Side-chain changes in a minibinder for a Rhodopirellula nucleoid-associated protein

The target was a nucleoid-associated protein from Rhodopirellula sp.

Target sequence: MFKGLGNLGNIASMVGALQQLPDKMQELNERMKSERVNASSGCGTVHVSMNGVGHVEEVKIAGDLTGENLEHAIRDATNAAGAAAKQLYAEAMGQMARDMDLNLPGIDNILTNLTGGS

Starting binder sequence: SIKMLARRLVRILDELIPRLEAKGERFRPAAEEAKEVKREAEEMAAAEEDNDDEASQEELMRLPTKTFALLVALFQ

Predicted structure:
């Protein structure tokens, strides 16, 4: 257990990275708007395309479902796409943090909360 | 020095707080937390002695983590 030596350089690097973070977050969010995930209902009838910030880009219905079965399939595909979009965003955020050399205590917990399944 | 790094965090939080407040009532808890983190950083920056021991470094390190989470929240 060594001592109060040598960590100030690491802390200084992290504070410097935080100063860059607003610009990096803006860049990340713009990139996420162009990234896409796709999901389908369990039955395969409904397909949803969503971007990395959670905007639905396309819904395609490729079958004859009607009524409640169709409504369930739409909900199912949409929720699956939302989970995938949250994962995509969290992975991109984690990569950005690693690229910025952010070695913050508890950072993994912050990034994990972005991937929550609701 | 810890005091110098704490002053840099205060400057970052000074920019963050009004942006959180401008986002509306949903962001008021985050703005209040950012003010709390800023007060902690100000106390470390105002410390009479420049004490860079391990305990003080560990205390300071908690503040960048909280600041990161608040910055991420701003862009959500």
């Amino acid at each position: 257990m060594f001592k109060g030596l040598g960590n100030l350089g690491n802390i200084a690097s992290m504070v410097g990275a935080l100063q860059q973070l607003p610009d990096k977050m803006q860049e990340l969010n713009e990139r996420m708007k162009s990234e896409r995930v796709n999901a389908s209902s369990g039955c395969g009838t409904v397909h949803v395309s969503m971007n990395g910030v959670g905007h639905v880009e396309e819904v395609k219905i490729a079958g004859d479902l009607t009524g409640e079965n169709l409504e369930h399939a739409i909900r199912d595909a949409t929720n699956a796409a939302g989970a995938a979009a949250k994962q995509l965003y969290a992975e991109a955020m984690g990569q950005m943090a690693r690229d910025m050399d952010l070695n913050l205590p508890g950072i993994d917990n912050i990034l994990t909360n972005l991937t929550g399944g609701s | 020095s810890i005091k110098m790094l704490a002053r840099r965090l205060v400057r970052i939080l000074d920019e963050l707080i009004p942006r959180l407040e401008a986002k509306g009532e949903r962001f008021r808890p985050a703005a209040e937390e950012a003010k709390e983190v800023k007060r902690e950083a100000e106390e470390m920056a105002a410390a009479e002695e420049d004490n860079d021991d391990e305990a003080s470094q560990e205390e300071l390190m908690r503040l960048p983590t909280k600041t990161f989470a608040l910055l991420v929240a701003l862009f959500q």

All structures and outcomes described here came from computational models, and none was checked in the laboratory.

Step 1. The first change, p.Ala69Gln, scored about level with the starting design, which remained the incumbent. In binder helix 3, Ala69 rested against target Ile110, and glutamine did the same. The longer, polar side chain found no additional partner.

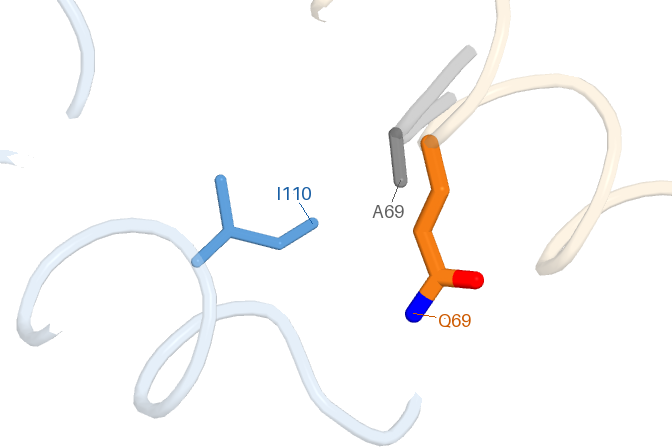
The change p.Ala69Gln beside target Ile110, with the old side chain in gray, the new one in orange and the target in blue. Here and below, any dashes link polar atoms that lie close in one sampled model; only those that persist from model to model count as bonds in the text.

Step 2. In helix 1, p.Arg19Ile was predicted to diminish binding and was dropped. Arginine had only grazed target Pro22, and isoleucine made no lasting contact, while binder Gln76 gained one with target Leu114. These small differences did not explain the loss.

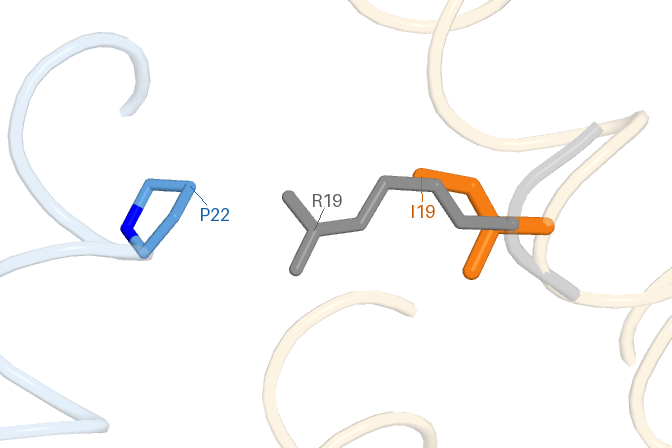
The change p.Arg19Ile near target Pro22.

Step 3. The calculation favored p.Arg8Gly, also in helix 1, and this variant became the incumbent. Arginine had lain against target Val15 and hydrogen-bonded to target Gln19, whereas glycine merely brushed Val15. Binder Leu5, Leu9 and Asp52 lost contacts too, but binder Gln57 gained a hydrogen bond to target Asn7, and binder Leu71 reached target Pro22. Removing a bulky side chain may have let the helices settle differently, though the contacts gave no clear reason for the gain.

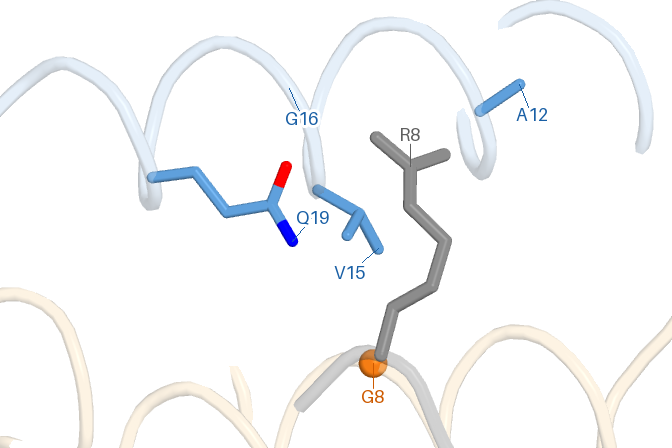
The change p.Arg8Gly with target Ala12, Val15, Gly16 and Gln19.

Step 4. With Gly8 carried forward, p.Met61Leu left predicted binding essentially unchanged, so methionine stayed. From helix 3, either side chain met target Met14 and Pro105, suggesting that a branched hydrophobic residue could do the job of the flexible one.

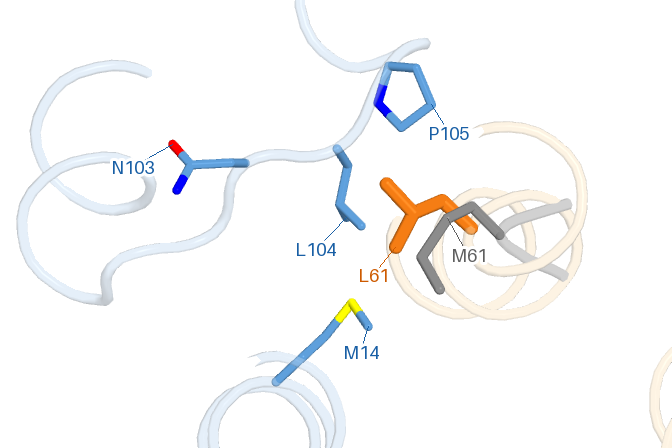
The change p.Met61Leu among target Met14, Asn103, Leu104 and Pro105.

Step 5. The pair p.Met61Leu/p.Thr65Pro was neither favored nor disfavored by the calculation, and the incumbent stood. Leu61 now touched target Ile11 and Met14. A turn further along helix 3, proline replaced threonine's hydrogen bond to the backbone of target Pro105 with nonpolar contact against Leu104 and Pro105. Binder Leu5 and Leu9 also regained contacts, so added packing may have offset the missing bond.

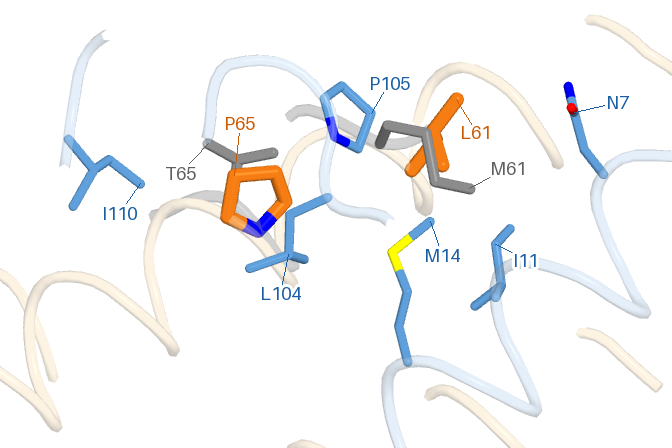
The changes p.Met61Leu/p.Thr65Pro with target Ile11, Met14, Leu104 and Pro105.

Step 6. With p.Val72Ile, the expected affinity hardly moved, and valine was retained. Val72, in helix 3, contacted target Met93 and Leu114. Isoleucine kept Met93 but exchanged Leu114 for Leu21 and Met25, apparently an even trade within a hydrophobic patch that had room for another carbon.

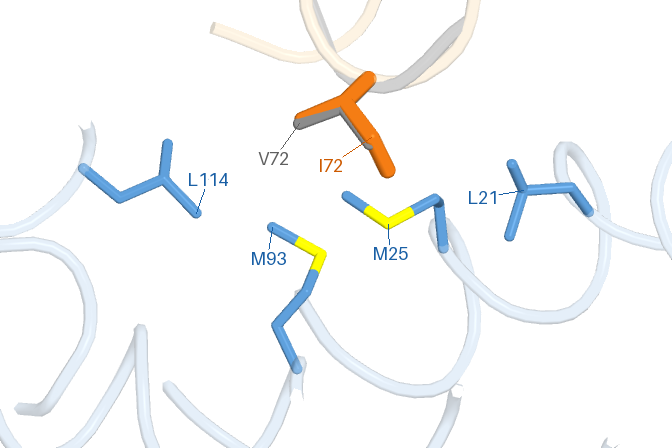
The change p.Val72Ile among target Leu21, Met25, Met93 and Leu114.

Step 7. At the end of helix 3, p.Phe75Tyr was expected to reduce affinity and was set aside. Phenylalanine had spread across target Pro22, Met25 and Gln26, while tyrosine held only Met25. The added hydroxyl, which is costly to bury without a partner, may have drawn the ring out of position.

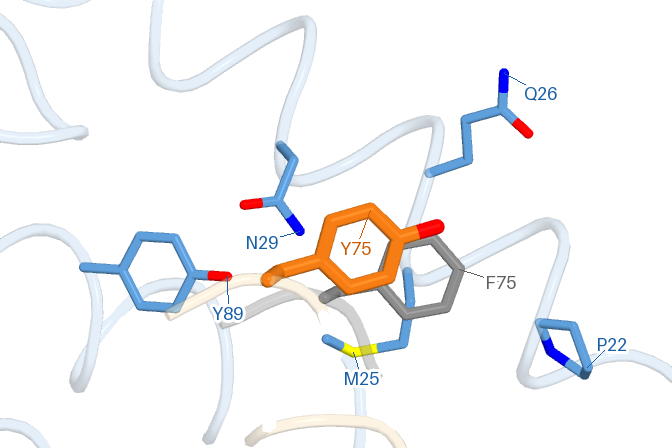
The change p.Phe75Tyr facing target Pro22, Met25, Gln26, Asn29 and Tyr89.

Step 8. At the same position, p.Phe75Gln scored far below the incumbent. Glutamine touched target Met25 and hydrogen-bonded to Asn29, but gave up Pro22 and Gln26. Binder Leu71 also lost target Leu18, and binder Gln76 lost its hydrogen bond to target Tyr89. A polar contact seemed a poor substitute for the broad face of the ring.

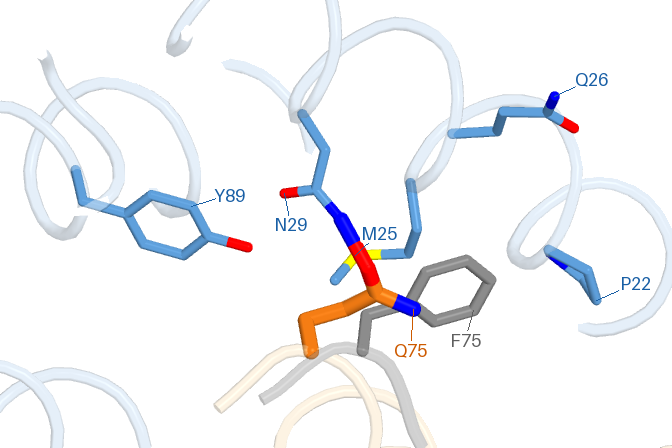
The change p.Phe75Gln with target Pro22, Met25, Gln26, Asn29 and Tyr89.

Step 9. The p.Ala69Phe variant was expected to be a weaker binder, so alanine stayed. For all its size, the ring contacted only target Ile110, as alanine had, although some packing was gained elsewhere on target Leu8 and Val15. Since flexible glutamine had been tolerated here, rigid bulk may have been the difficulty, but the contacts did not establish that.

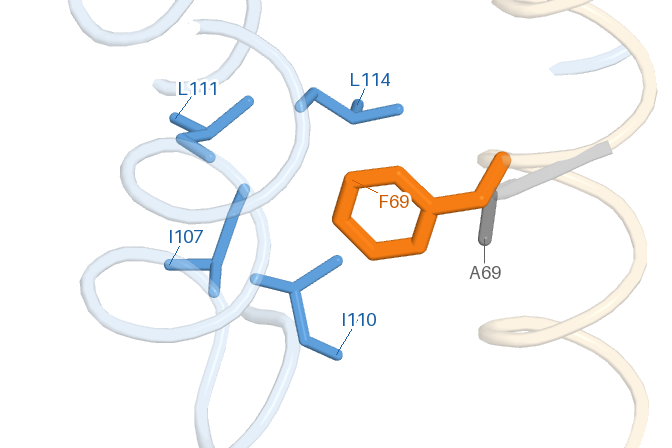
The change p.Ala69Phe near target Ile107, Ile110, Leu111 and Leu114.

Step 10. Together, p.Ile12Gln/p.Gln57His were strongly disfavored by the calculation and were discarded. In the incumbent, Ile12 of helix 1 sat against target Leu18 and Gln19, and Gln57 of helix 3 hydrogen-bonded to target Asn7. The variant could not be placed reliably on the target, so its contacts were unknown. Putting a polar amide against Leu18 was a plausible cause, but neither change was tested alone.

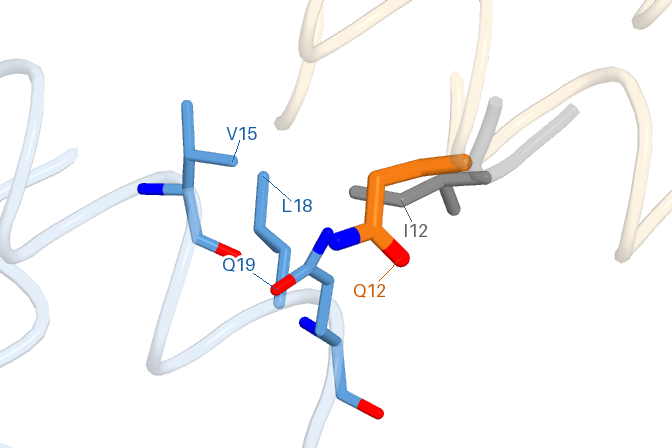
The change p.Ile12Gln, laid onto the earlier design's pose, with target Val15, Leu18 and Gln19.

Step 11. In helix 3, p.Leu71Ile was predicted to boost binding, and it joined Gly8 in the incumbent. Leucine had touched target Leu18, Leu21 and Pro22; isoleucine kept Leu21 and Pro22, and binder Gln57 lost its hydrogen bond to target Asn7. Branching nearer the backbone may have suited this hydrophobic surface, although the contacts alone did not account for the improvement.

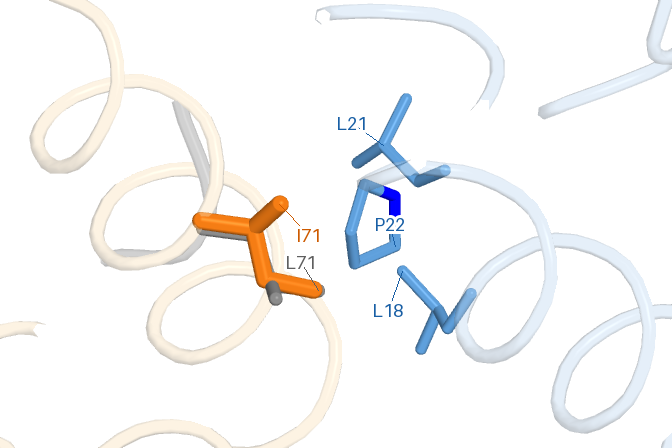
The change p.Leu71Ile against target Leu18, Leu21 and Pro22.

Step 12. The combination p.Leu5Phe/p.Pro64Gly scored on a par with the incumbent and was not adopted. In helix 1, binder Leu5 had contacted target Ile11, and phenylalanine extended this to Ala12 and Val15. In helix 3, Pro64 had leaned on target Met14, whereas glycine only skimmed Met14, Leu18 and Leu104. A gain at one site may have cancelled a loss at the other, or both may have mattered little.

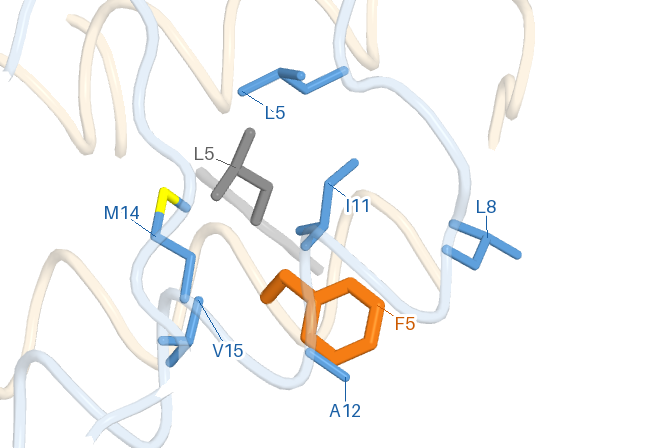
The binder change p.Leu5Phe with target Leu8, Ile11, Ala12 and Val15.

Step 13. Next came p.Gln57Ile/p.Phe75Glu, which was expected to reduce affinity and was not kept. Binder position 57 went from faint contact with target Phe2 and Lys3 to packing against the target's Leu5. Glu75 preserved the contacts with target Pro22 and Met25 and the backbone hydrogen bond to Asn29, but lost Gln26. Binder Gln76 touched target Tyr89 without its former hydrogen bond. A charge on this largely nonpolar patch was probably costly, though the pairing left the blame uncertain.

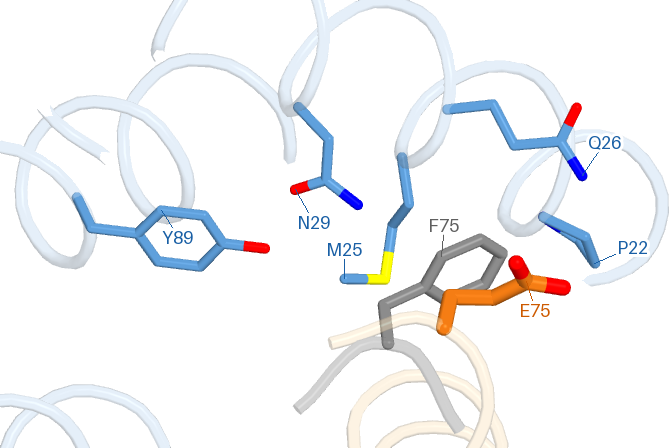
The change p.Phe75Glu beside target Pro22, Met25, Gln26, Asn29 and Tyr89.

Step 14. The p.Val72Ala variant scored below the incumbent. Valine at this stage touched target Met25 and Met93, and alanine reached only Met25. New contacts from binder Thr65 and Phe68 to target Ile110 and Leu111, respectively, did not make up the difference. Given that isoleucine had been tolerated, position 72 appeared to need enough hydrophobic bulk to reach Met93.

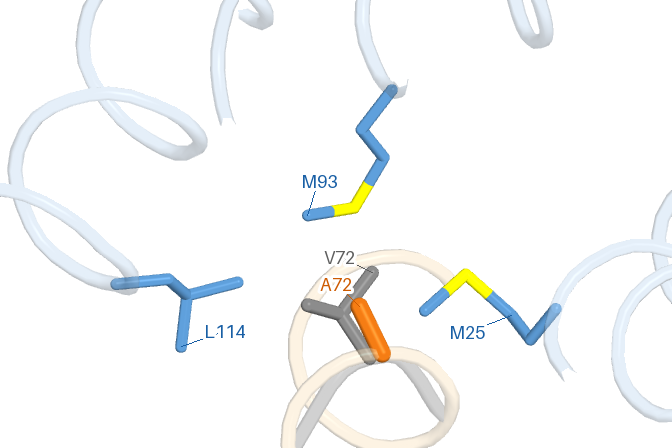
The change p.Val72Ala with target Met25, Met93 and Leu114.

Step 15. Carrying p.Phe68Tyr/p.Phe75Ile, the design was expected to be a much weaker binder and was rejected. Phe68, in helix 3, had nestled among target Leu18, Leu21, Leu102, Leu104, Ile107 and Ile110. Tyrosine kept all but Leu104, Ile75 retained only target Met25, and the binder shifted on the target. A hydroxyl in an oily pocket and the missing ring at position 75 could each have contributed.

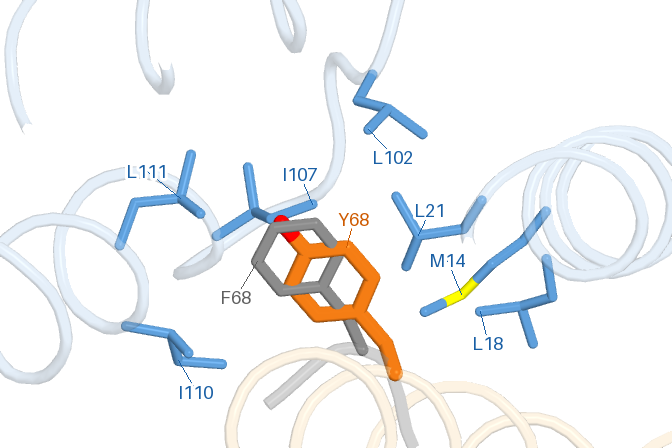
The change p.Phe68Tyr among target Leu18, Leu21, Leu102, Ile107 and Ile110.

Step 16. Near the start of helix 3, p.Glu54Leu/p.Gln57Trp made little difference to predicted binding, and neither change was carried forward. Glu54 had just reached target Met1, and leucine found no stable partner. Tryptophan swapped glutamine's glancing contacts with target Phe2 and Lys3 for equally light ones with Asn7, Asn10 and Asn103. Hydrophobic surface seemed to bring little where it did not pack firmly.

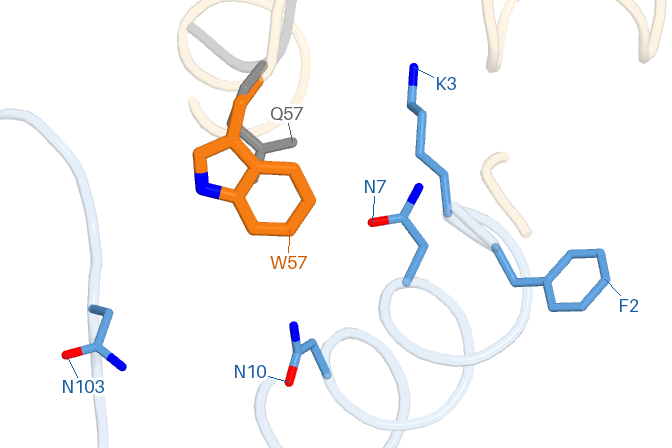
The change p.Gln57Trp near target Phe2, Lys3, Asn7, Asn10 and Asn103.

Step 17. The pair p.Glu40Gln/p.Pro64Met was expected to enhance affinity, and both changes entered the incumbent. Position 40, in helix 2, had no persistent target contact before or after. Where Pro64 had met only target Met14, methionine stretched across Ile11, Met14, Val15, Leu18 and Leu104. Binder Ile2 and Asp52 also picked up target Leu8, while binder Met61 and Phe68 ceded target Met14 and Leu104, respectively. Filling this hydrophobic space, and perhaps relieving a helix of proline, offered the likeliest explanation, although Met64 was never tested alone.

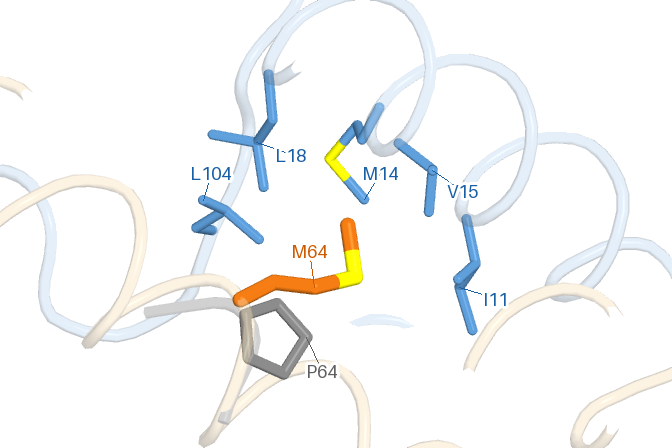
The change p.Pro64Met with target Ile11, Met14, Val15, Leu18 and Leu104.

Step 18. On that background, p.Met61Leu/p.Met64Gln was predicted to diminish binding, so both methionines stayed. Gln64 still touched target Ile11, Met14 and Leu18, and even hydrogen-bonded to the Ile11 backbone, but lost Val15 and Leu104. Leu61 lost target Ile11, and binder Thr65 lost its bond to the backbone of target Pro105. Because p.Met61Leu had been neutral in an earlier incumbent, the polar residue at 64 was the more likely cause.

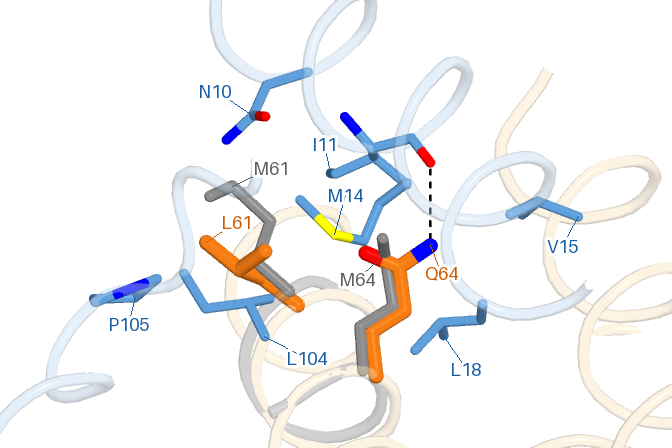
The changes p.Met61Leu/p.Met64Gln with target Ile11, Met14, Val15, Leu18, Leu104 and Pro105.

The best design overall was the incumbent from step 17, carrying p.Arg8Gly/p.Glu40Gln/p.Pro64Met/p.Leu71Ile. It scored far above the starting design, and its interface was predicted with confidence.

Final binder sequence: SIKMLARGLVRILDELIPRLEAKGERFRPAAEEAKEVKRQAEEMAAAEEDNDDEASQEELMRLMTKTFALIVALFQ

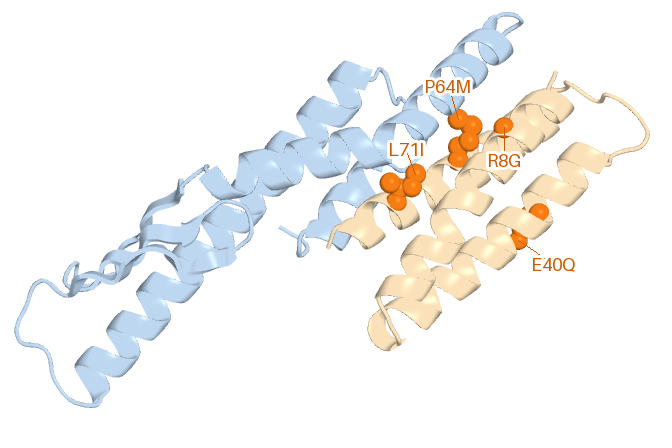
The whole final complex, with the target in pale blue, the binder in pale orange and the side chains that differ from the start as orange spheres.

What did this target want from a binder? The predictions favored a continuous hydrophobic face on binder helix 3. A long, flexible methionine at 64 spanned target Ile11, Met14, Val15, Leu18 and Leu104, and Phe68 occupied the neighboring cluster of target leucines and isoleucines. Isoleucine was preferred to leucine at 71, against target Leu21 and Pro22, and either valine or isoleucine at 72 reached target Met93. Phenylalanine suited position 75, over target Pro22, Met25 and Gln26, and every variant that replaced it fared worse. On binder helix 1, Leu5 and Ile12 extended the nonpolar face, and glycine was favored over arginine at 8. Binder Gln57, Thr65 and Gln76 supplied hydrogen bonds, although those from 57 and 65 could be lost without a net penalty.

The predictions argued against shrinking binder position 72 to alanine, placing phenylalanine at 69, or exchanging Arg19 for isoleucine. Above all, they disfavored polar groups in the hydrophobic face, directly at 75 and, on the less certain evidence of paired changes, at 12, 64 and 68. At 64 and 75, designs with close nonpolar packing were preferred even when the alternative offered a new hydrogen bond.